User: A loop phenylalanine on the target touches both chains of this antibody at once. The target is a bacterial Activator of Hsp90 ATPase 1 family protein, and the binder is an Fv, a VH paired with a VL. These are the starting sequences.
Target: MKQIPSAPEIAIVSGDFEQFSPQELYDYFTQVDLLTQWWPKEAEIDLKVGGQYRMSWPENDWHLRGEYTALEPGVHLGFTWAWDHEPSNSLRKQVDIWFQPLFENGGRLAAHHGPFDTSENDQSSRQGIVEGWIHFGMRLAGLKDGNSE
Starting Fv: VH: DVQLQESGPSLVKPSQTLSLTCSVTGDSIRRNEWSWIRKFPGNRLEYMGYVFSPAYKNYNPSLKSRISITRDTSKNQYYLDLNSVTTEDTATYYCANGDLLYWGQGTLVTVSA VL: DIVLTQSPATLSVTPGNSVSLSCRASQSVSKLLHWYQQKSHESPRLLIKFASTLLSGIPSRFSGSGSGTDFTLSINSVETEDFGMYFCQQSKGDLYTFGGGTKLEIK

A model of the two together, with the target as the first chain:
Amino acid sequence: MKQIPSAPEIAIVSGDFEQFSPQELYDYFTQVDLLTQWWPKEAEIDLKVGGQYRMSWPENDWHLRGEYTALEPGVHLGFTWAWDHEPSNSLRKQVDIWFQPLFENGGRLAAHHGPFDTSENDQSSRQGIVEGWIHFGMRLAGLKDGNSE
Amino acid sequence: DVQLQESGPSLVKPSQTLSLTCSVTGDSIRRNEWSWIRKFPGNRLEYMGYVFSPAYKNYNPSLKSRISITRDTSKNQYYLDLNSVTTEDTATYYCANGDLLYWGQGTLVTVSA
Amino acid sequence: DIVLTQSPATLSVTPGNSVSLSCRASQSVSKLLHWYQQKSHESPRLLIKFASTLLSGIPSRFSGSGSGTDFTLSINSVETEDFGMYFCQQSKGDLYTFGGGTKLEIK
């Protein structure tokens, strides 16, 4: 995955996944047994618009929560984003992930993440989000590289 | 089943704006990146850019001050506007999807006084 | 920008013989290189994606190889329908670029 140039208020990251269809990519975000293979260690999901989710990386003490805002299988996934370690009055972020075909059998995804303000802290957070998407996107792609060795 | 078709003028005068439409059938344009490509006399292909949404688009840097690619999801169409054309903009213009698998038939645009 | 250099510019061949077309990138594109055929008065047609993967419906006499900077399109036993222009295109960079093309013509 790579960062797409964007305004400071939003982070955009795109990735080409030649071994994953758009529907498969969507499933790897929305099915707990698939999601936990590449992103969080643990997850709980109520998969409906307004349904809540939690994701955890216990080794780092990272705990993420939010609710789903859009559920269009193989096309669009939207959800809110809040870390448990941030103050309860912190502005909630929105994530929108768009999926599209990549040739006959693959998929491309683009994650839109924000908003961020212009403060040093929030711009540092934006950069961390970009790096996180790139890092974990490499793990997702790698799930099928062992099968094609 | 995805089909693309270019439409617009075949002749444009220098300094004017070249405006083309791509009509898409068989898929919704809100779900994909949609591209414009041109082929000059002498068979040189140039990628012009794409649009996905108003905030998610990219243009060839050589065209960035003159080009606009926009869409109308209600009509399932996307558009090319190329400002301040010269005779060097004479080419066959193609619309295509984001990965360049599906192409329109192409439309020749001549820039001539 | 990633420059793609195709050679030869023109290749004359008698049907039934085999040919190889070269594409070289100015920097590594990994396997993110694709091959197109364009016949007169037609749109480009994708033949090979990701350097070596043939699209469905493309004859098996077409094959692709290479990675990084050096790529080859091979046509075994050229048929009369194969004459036309061939272009390589890379998708590694933020800006897609095409090679200058190779014209395959009857000898």
């Amino acid at each position: 995955m790579k960062q797409i140039p964007s305004a400071p208020e939003i982070a955009i990251v795109s990735g080409d996944f030649e071994q994953f269809s758009p529907q498969e990519l969507y499933d790897y975000f929305t099915q707990v047994d698939l999601l936990t293979q590449w992103w969080p260690k643990e997850a709980e999901i109520d998969l409906k618009v307004g349904g809540q989710y939690r994701m955890s990386w216990p080794e780092n003490d990272w705990h993420l929560r939010g609710e789903y805002t859009a559920l269009e299988p193989g096309v669009h996934l939207g959800f809110t984003w809040a870390w448990d370690h941030e103050p309860s009055n912190s502005l909630r972020k929105q994530v929108d992930i768009w999926f599209q075909p990549l040739f006959e059998n693959g998929g491309r995804l683009a994650a839109h993440h924000g908003p961020f303000d212009t403060s040093e802290n929030d711009q540092s957070s934006r950069q961390g989000i970009v790096e996180g998407w790139i890092h974990f996107g490499m793990r997702l792609a790698g799930l099928k590289d062992g099968n094609s060795e | 089943d995805v089909q693309l078709q270019e439409s617009g003028p075949s002749l444009v005068k220098p300094s004017q704006t070249l405006s083309l439409t791509c009509s898409v059938t068989g898929d919704s344009i809100r779900r994909n990146e949609w591209s414009w490509i041109r082929k000059f006399p002498g068979n040189r292909l140039e990628y012009m850019g794409y649009v996905f949404s108003p905030a998610y688009k990219n243009y060839n840097p050589s065209l960035k001050s003159r080009i606009s690619i926009t869409r109308d999801t209600s009509k399932n169409q996307y558009y090319l506007d190329l400002n301040s054309v010269t005779t060097e903009d004479t080419a066959t213009y193609y619309c295509a999807n984001g990965d360049l698998l599906y192409w329109g038939q192409g439309t020749l645009v001549t820039v001539s006084a | 920008d990633i420059v793609l250099t195709q050679s030869p510019a023109t290749l004359s061949v008698t049907p039934g013989n085999s040919v190889s077309l070269s594409c070289r990138a100015s920097q590594s594109v990994s396997k993110l290189l694709h091959w197109y055929q364009q016949k007169s008065h037609e749109s480009p047609r994708l033949l090979i994606k990701f350097a070596s993967t043939l699209l469905s419906g493309i004859p098996s006499r077409f094959s692709g190889s290479g990675s990084g900077t050096d790529f080859t399109l091979s046509i075994n036993s050229v048929e009369t329908e194969d004459f036309g222009m061939y272009f390589c295109q890379q998708s590694k960079g933020d800006l897609y670029t095409f090679g200058g093309g190779t014209k395959l013509e009857i000898k």
Which residue is that, and what surrounds it?

Expert: It is target Phe103. H:Asp99 and H:Leu101 reach it from the heavy chain, and L:His34, L:Leu46, L:Lys49 and L:Phe50 from the light chain. Nearby, H:Glu33 pairs with target Arg108, H:Phe52 lies against target Trp98, and L:Ser56 hydrogen-bonds to target Glu104. Binder residues carry H: or L:, and numbers run sequentially along each chain. The structures and binding effects discussed here are all computed; none has been measured.

User: Take two edits together: H:p.Arg31Ile in CDR-H1 and L:p.Phe50Ile in CDR-L2. What happens?

Expert: Predicted affinity falls steeply, so the start remains the running best. H:Arg31 rests on target Val75, while L:Phe50 covers target Glu18, Leu102 and Phe103. The model finds no reliable placement for the variant, so its new contacts can't be described. Isoleucine lacks the aromatic ring of L:Phe50 and the charge of H:Arg31, and either loss might matter. The pair can't show which does.

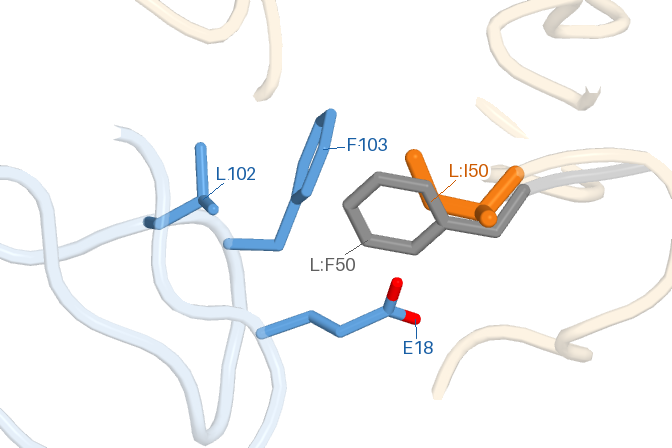
Close-up of L:p.Phe50Ile laid onto the earlier design's pose, with the old side chain gray, the new one orange, and target Glu18, Leu102 and Phe103 blue. Here and below, any dashes link polar atoms that lie close in one sampled model; the discussion ignores those that don't recur across predictions.

User: Next, L:p.Leu32Tyr in CDR-L1?

Expert: This edit is computed to be favorable, and L:Tyr32 is carried forward. Neither the leucine nor the tyrosine holds a lasting contact with the target. What changes is next door, where L:Lys31 now forms a salt bridge with target Glu18. That new pairing of opposite charges may contribute, but the contacts don't show how the tyrosine brings it about.

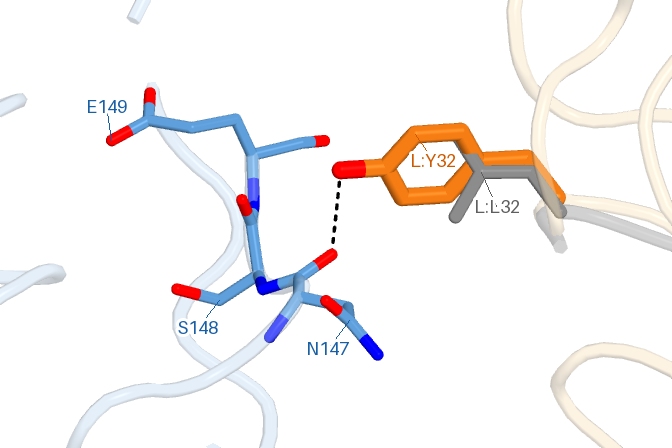
Close-up of L:p.Leu32Tyr, with target Asn147, Ser148 and Glu149 drawn.

User: On that new running best, what does H:p.Asn32Gly do in CDR-H1?

Expert: It is computed to be strongly unfavorable, and H:Asn32 stays. The asparagine only grazes target Gln100 and Pro101, and the glycine variant has no dependable modelled pose. Glycine removes the side chain, yet losing so slight a contact doesn't account for so large a drop.

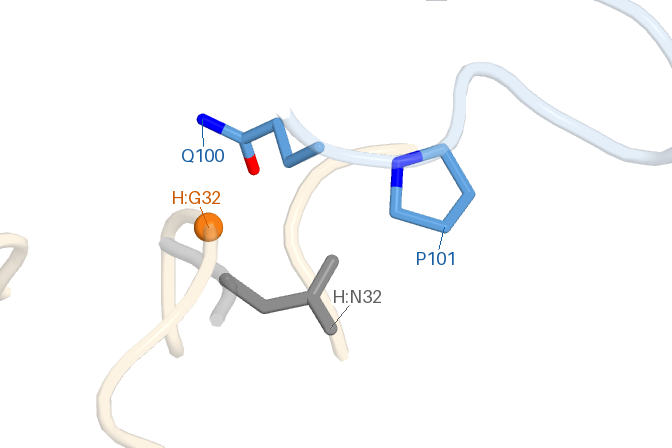
Close-up of H:p.Asn32Gly laid onto the earlier design's pose, with target Gln100 and Pro101 drawn.

User: And H:p.Phe52Val, in CDR-H2?

Expert: Predicted affinity falls by a large amount, and the running best is unchanged. H:Phe52 sits against target Trp98, one aromatic ring beside another. Valine is smaller and has no ring, so it probably covers the tryptophan poorly. The variant's own pose is too uncertain to confirm this.

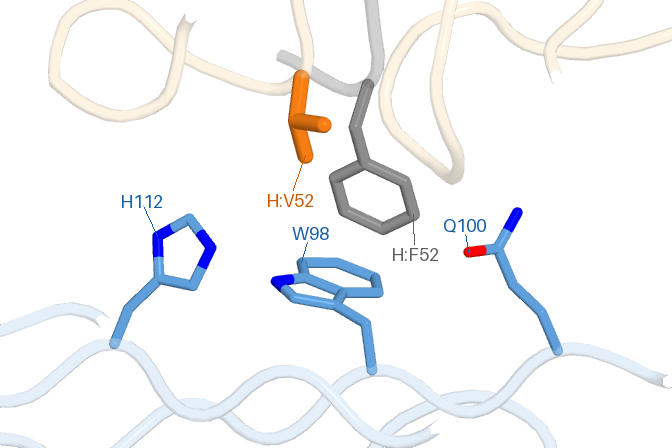
Close-up of H:p.Phe52Val, with target Trp98, Gln100 and His112 drawn.

User: Back to the light chain: what about L:p.Tyr32Asn, at the CDR-L1 position already edited?

Expert: A large loss of affinity is predicted, and L:Tyr32 remains. The tyrosine has no steady target contact to lose, and the asparagine variant can't be placed with confidence. The contacts therefore leave this result unexplained. All they allow is that tyrosine is predicted to do better here than leucine or asparagine.

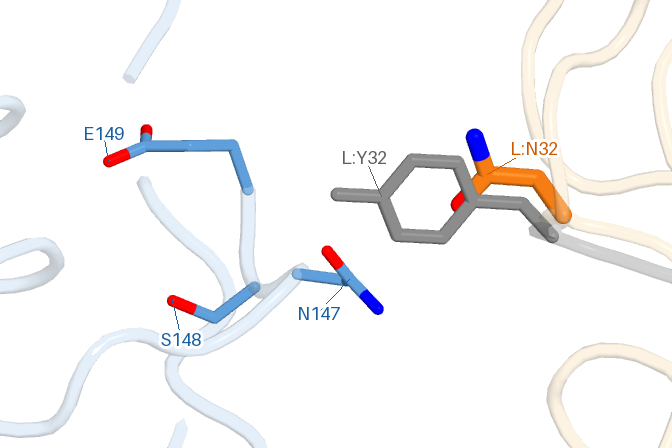
Close-up of L:p.Tyr32Asn laid onto the earlier design's pose, with target Asn147, Ser148 and Glu149 drawn.

User: How does L:p.Ser56Glu fare in CDR-L2?

Expert: Badly: the edit is computed to be highly unfavorable and isn't kept. L:Ser56 hydrogen-bonds to target Glu104 through both its backbone and its side chain. Glutamate would bring a second negative charge up to that acidic residue, so repulsion is a likely cause. No trustworthy pose emerges for the variant.

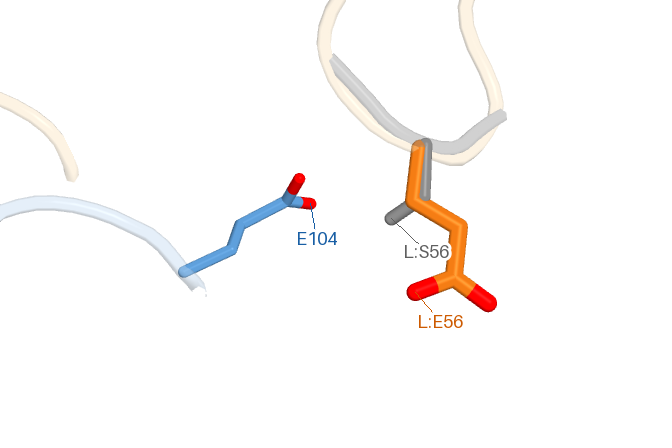
Close-up of L:p.Ser56Glu laid onto the earlier design's pose, with target Glu104 drawn.

User: What if H:p.Tyr50Val is made in CDR-H2?

Expert: Predicted affinity neither rises nor falls appreciably, and H:Tyr50 is retained. The tyrosine makes only a glancing contact with target Ile4, and the valine makes no steady one, so little is at stake. Around target Lys2, a salt bridge from L:Asp94 disappears while a backbone hydrogen bond from L:Ser91 appears. Those changes may roughly offset each other.

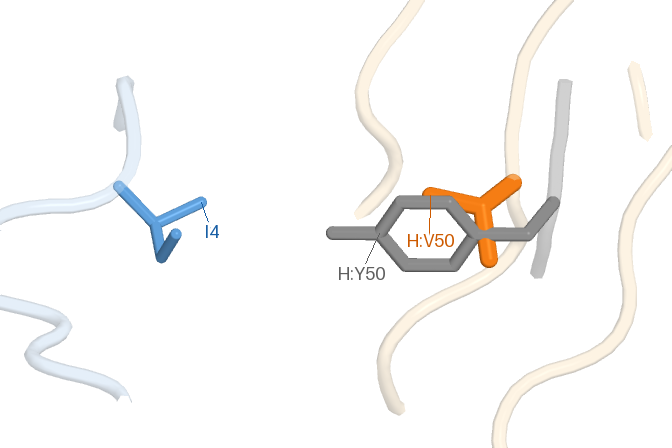
Close-up of H:p.Tyr50Val, with target Ile4 drawn.

User: Now a pair, H:p.Arg30Phe in CDR-H1 with L:p.Ser56Asn in CDR-L2?

Expert: Together they are computed to be very unfavorable, and neither is adopted. In the running best, H:Arg30 lightly touches target Glu72 and Trp98, while L:Ser56 holds its hydrogen bonds to target Glu104. The edits remove a positive charge near an acidic residue and put a bulkier side chain at L:56. The model gives no firm pose, and the blame can't be divided between them.

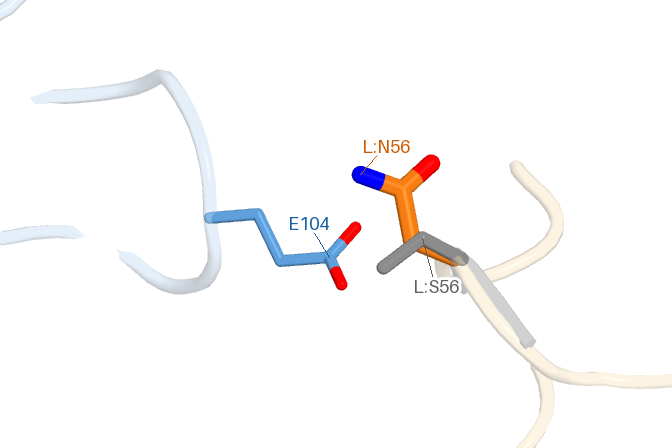
Close-up of L:p.Ser56Asn laid onto the earlier design's pose, with target Glu104 drawn.

User: Another pair: H:p.Tyr56Glu in CDR-H2 and H:p.Asp99Tyr in CDR-H3?

Expert: Predicted affinity rises, and both edits enter the running best. H:Tyr56 had packed against target Ile4, Ile12, Ala110 and His112; H:Glu56 keeps Ile12 and His112 and adds a hydrogen bond to His112. H:Asp99 had hydrogen-bonded to the backbone of target Phe103, whereas H:Tyr99 spreads over Pro101, Leu102 and Phe103.

There are costs too: L:His34 loses its contact with Phe103, and L:Ser56 its backbone hydrogen bond to Glu104. The new polar bond to His112 may help, but this pair alone can't say which edit deserves the credit.

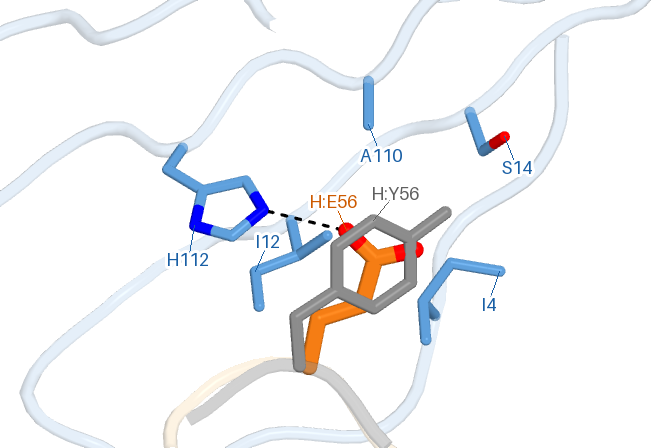
Close-up of H:p.Tyr56Glu, with target Ile4, Ile12, Ser14, Ala110 and His112 drawn.

User: With those two in place, what does L:p.Gly93Ser do in CDR-L3?

Expert: The edit is computed to be neutral, and L:Gly93 stays. Position 93 hydrogen-bonds to target Lys2 through its backbone, and the serine variant preserves that bond. Keeping this main contact fits the lack of change, even though L:Ser91 and L:Asp94 each gain a contact nearby.

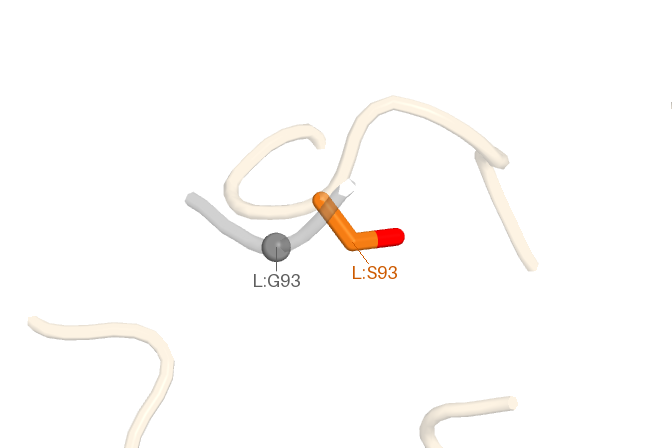
Close-up of L:p.Gly93Ser, where no target residue is close enough to be drawn.

User: And H:p.Glu56Leu, in CDR-H2?

Expert: Predicted affinity drops sharply, so H:Glu56 is kept. The glutamate packs on target Ile12 and His112 and hydrogen-bonds to His112. Leucine could still offer a greasy surface to Ile12, but it can't make a side-chain hydrogen bond, which probably hurts. Its modelled pose is not reliable enough to say more.

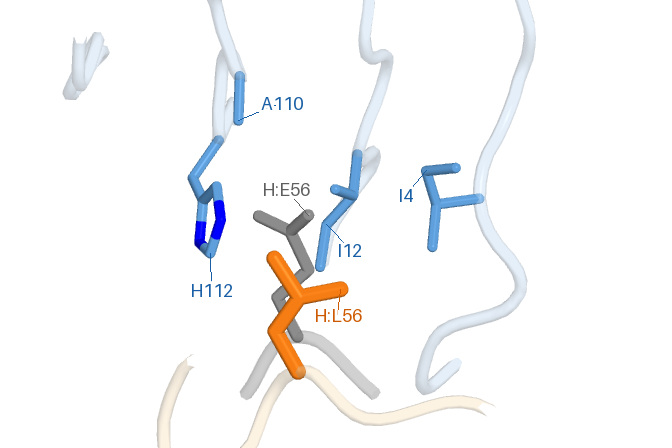
Close-up of H:p.Glu56Leu, with target Ile4, Ile12, Ala110 and His112 drawn.

User: What about L:p.Lys31Asp in CDR-L1?

Expert: It is computed to be unfavorable by a wide margin and is dropped. L:Lys31 packs on target Glu18 and forms a salt bridge with it. Aspartate reverses the charge, so attraction would likely give way to repulsion. The variant has no well-defined pose.

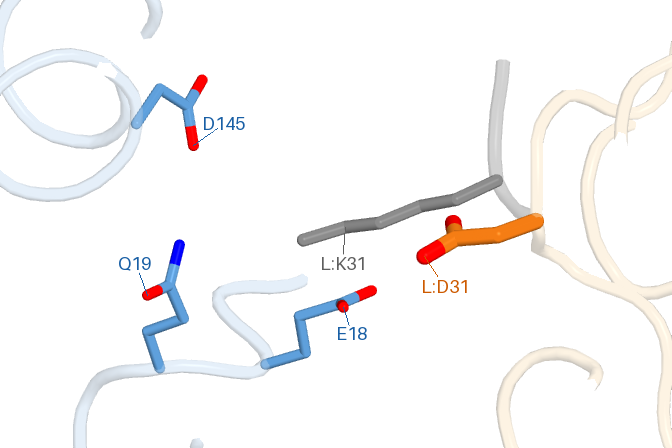
Close-up of L:p.Lys31Asp, with target Glu18, Gln19 and Asp145 drawn.

User: In CDR-L3, how does L:p.Asp94Trp turn out?

Expert: The edit is computed to be favorable, and L:Trp94 joins the running best. L:Asp94 had only brushed target Lys2; the tryptophan packs on target Pro5. A large aromatic side chain against proline is a plausible source of the gain. Elsewhere, H:Asn58 now hydrogen-bonds to the backbone of Pro5, H:Glu56 reaches Ile4, and L:Ser56 regains its side-chain hydrogen bond to Glu104.

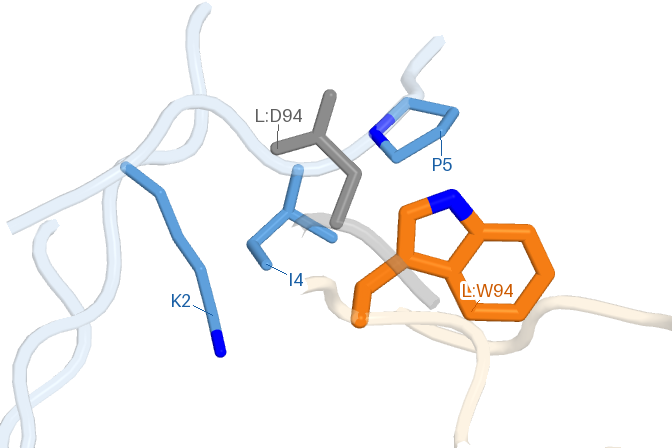
Close-up of L:p.Asp94Trp, with target Lys2, Ile4 and Pro5 drawn.

User: Suppose H:p.Glu56Tyr is now made, putting back the starting residue in CDR-H2?

Expert: Predicted affinity falls, plainly but less drastically than with leucine, and H:Glu56 remains. Tyrosine packs on target Ile12, Ala110 and His112 but gives up the contact with Ile4 and the hydrogen bond to His112. H:Glu33 also stops packing on target Arg108. Since this edit is made alone, it supports glutamate as a real contributor to the earlier paired gain, probably through its polar bond.

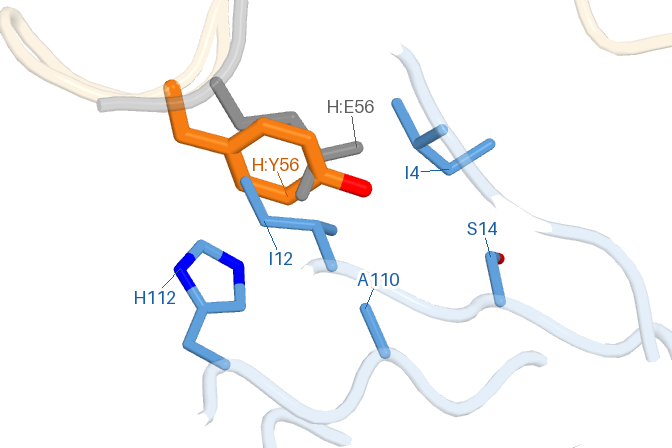
Close-up of H:p.Glu56Tyr, with target Ile4, Ile12, Ser14, Ala110 and His112 drawn.

User: And H:p.Tyr99Asp, which likewise puts back a starting residue, in CDR-H3?

Expert: This one is computed to be favorable, and H:Asp99 returns to the running best. The tyrosine had packed on target Leu102 and Phe103. The aspartate still packs on Phe103, and its side chain again hydrogen-bonds to that residue's backbone. L:Leu55 also regains target Glu104, while H:Glu33 loses its packing on Arg108. The polar bond apparently outweighs the tyrosine's broader contact, at least alongside H:Glu56 and L:Trp94.

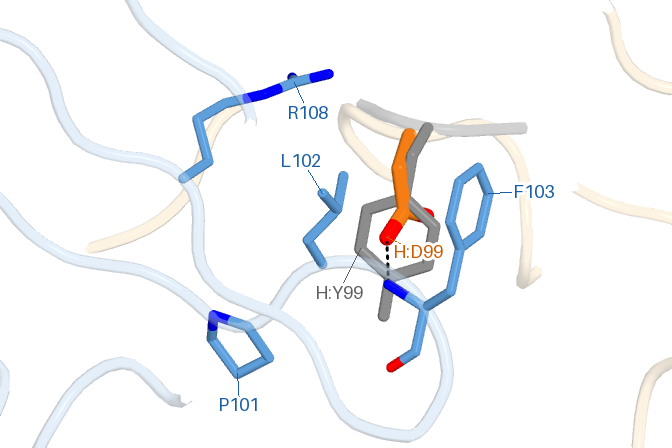
Close-up of H:p.Tyr99Asp, with target Pro101, Leu102, Phe103 and Arg108 drawn.

User: What does L:p.Ser56Thr do in CDR-L2?

Expert: It leaves predicted affinity about level, so L:Ser56 is retained. Threonine also carries a hydroxyl group, and it keeps both the backbone and side-chain hydrogen bonds to target Glu104. L:Lys49 gains a salt bridge with Glu104, yet no clear overall benefit is predicted.

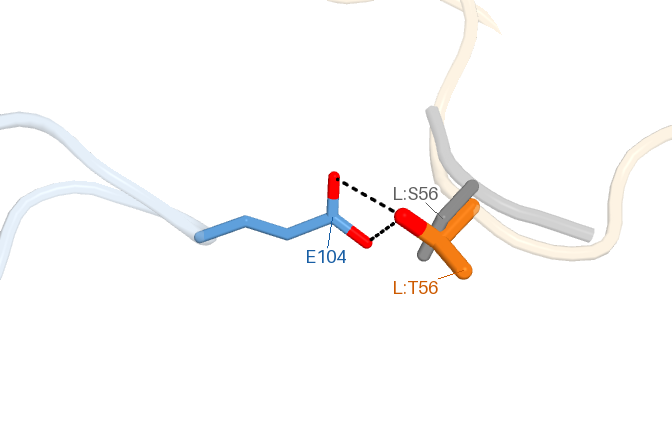
Close-up of L:p.Ser56Thr, with target Glu104 drawn.

User: Finally for CDR-L3, L:p.Ser91Gly and L:p.Gly93Asn together?

Expert: The pair is computed to be unfavorable, and the running best stands. L:Gly91 keeps the backbone hydrogen bond to target Lys2, but L:Asn93 loses the one made at its position and only skims the lysine. Hydrogen bonds from H:Asn58 to the Pro5 backbone and from L:Thr53 to Glu18 vanish as well. These losses fit the decline, though the two edits' shares can't be separated.

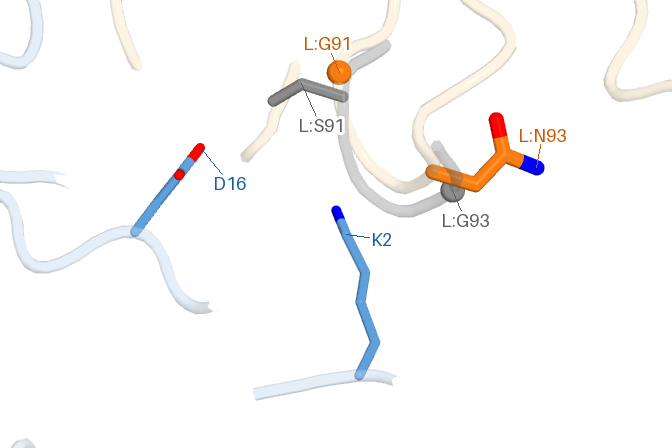
Close-up of L:p.Ser91Gly and L:p.Gly93Asn, with target Lys2 and Asp16 drawn.

User: Which design is best overall, then, and how does it differ from the start?

Expert: It is the one reached with H:p.Tyr99Asp. Because that edit restores the starting residue, the net changes are L:p.Leu32Tyr, H:p.Tyr56Glu and L:p.Asp94Trp. Its predicted affinity is far above the start's.
Best Fv: VH: DVQLQESGPSLVKPSQTLSLTCSVTGDSIRRNEWSWIRKFPGNRLEYMGYVFSPAEKNYNPSLKSRISITRDTSKNQYYLDLNSVTTEDTATYYCANGDLLYWGQGTLVTVSA VL: DIVLTQSPATLSVTPGNSVSLSCRASQSVSKYLHWYQQKSHESPRLLIKFASTLLSGIPSRFSGSGSGTDFTLSINSVETEDFGMYFCQQSKGWLYTFGGGTKLEIK

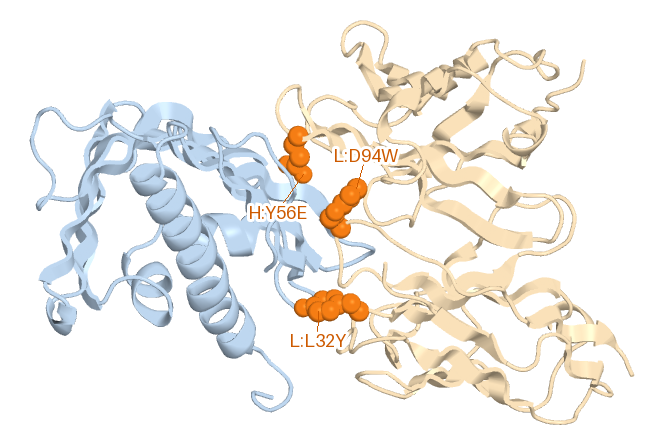
The whole final complex, with the target pale blue, the binder pale orange, and the side chains that differ from the start as orange spheres.

User: So what does this target want from a binder?

Expert: The predictions favor a mix of aromatic packing and well-placed polar groups. Target Trp98 calls for an aromatic side chain at H:52, where valine does poorly. Target Pro5 favors tryptophan at L:94. Around target Phe103, they favor aspartate at H:99 in the final setting, where it bonds to the backbone. L:Phe50 covers the same phenylalanine, but its replacement was only modelled together with a change at H:31, so its own importance is unsettled.

At H:56, facing target Ile12 and His112, the predictions favor glutamate over tyrosine, and leucine is much worse. Near target Glu18, L:31 should stay positive. Beside target Glu104, L:56 suits a small hydroxyl side chain, serine or threonine; glutamate is best avoided, and asparagine is doubtful, having been modelled only with H:p.Arg30Phe.

At L:93, glycine and serine both keep the backbone bond to target Lys2; asparagine loses it, though in a paired variant. H:Asn32 and L:Tyr32 are also worth keeping, for reasons the contacts don't reveal. H:Glu33, which pairs with target Arg108 and hydrogen-bonds to Gln100, was never varied, so its value is inferred from contacts alone.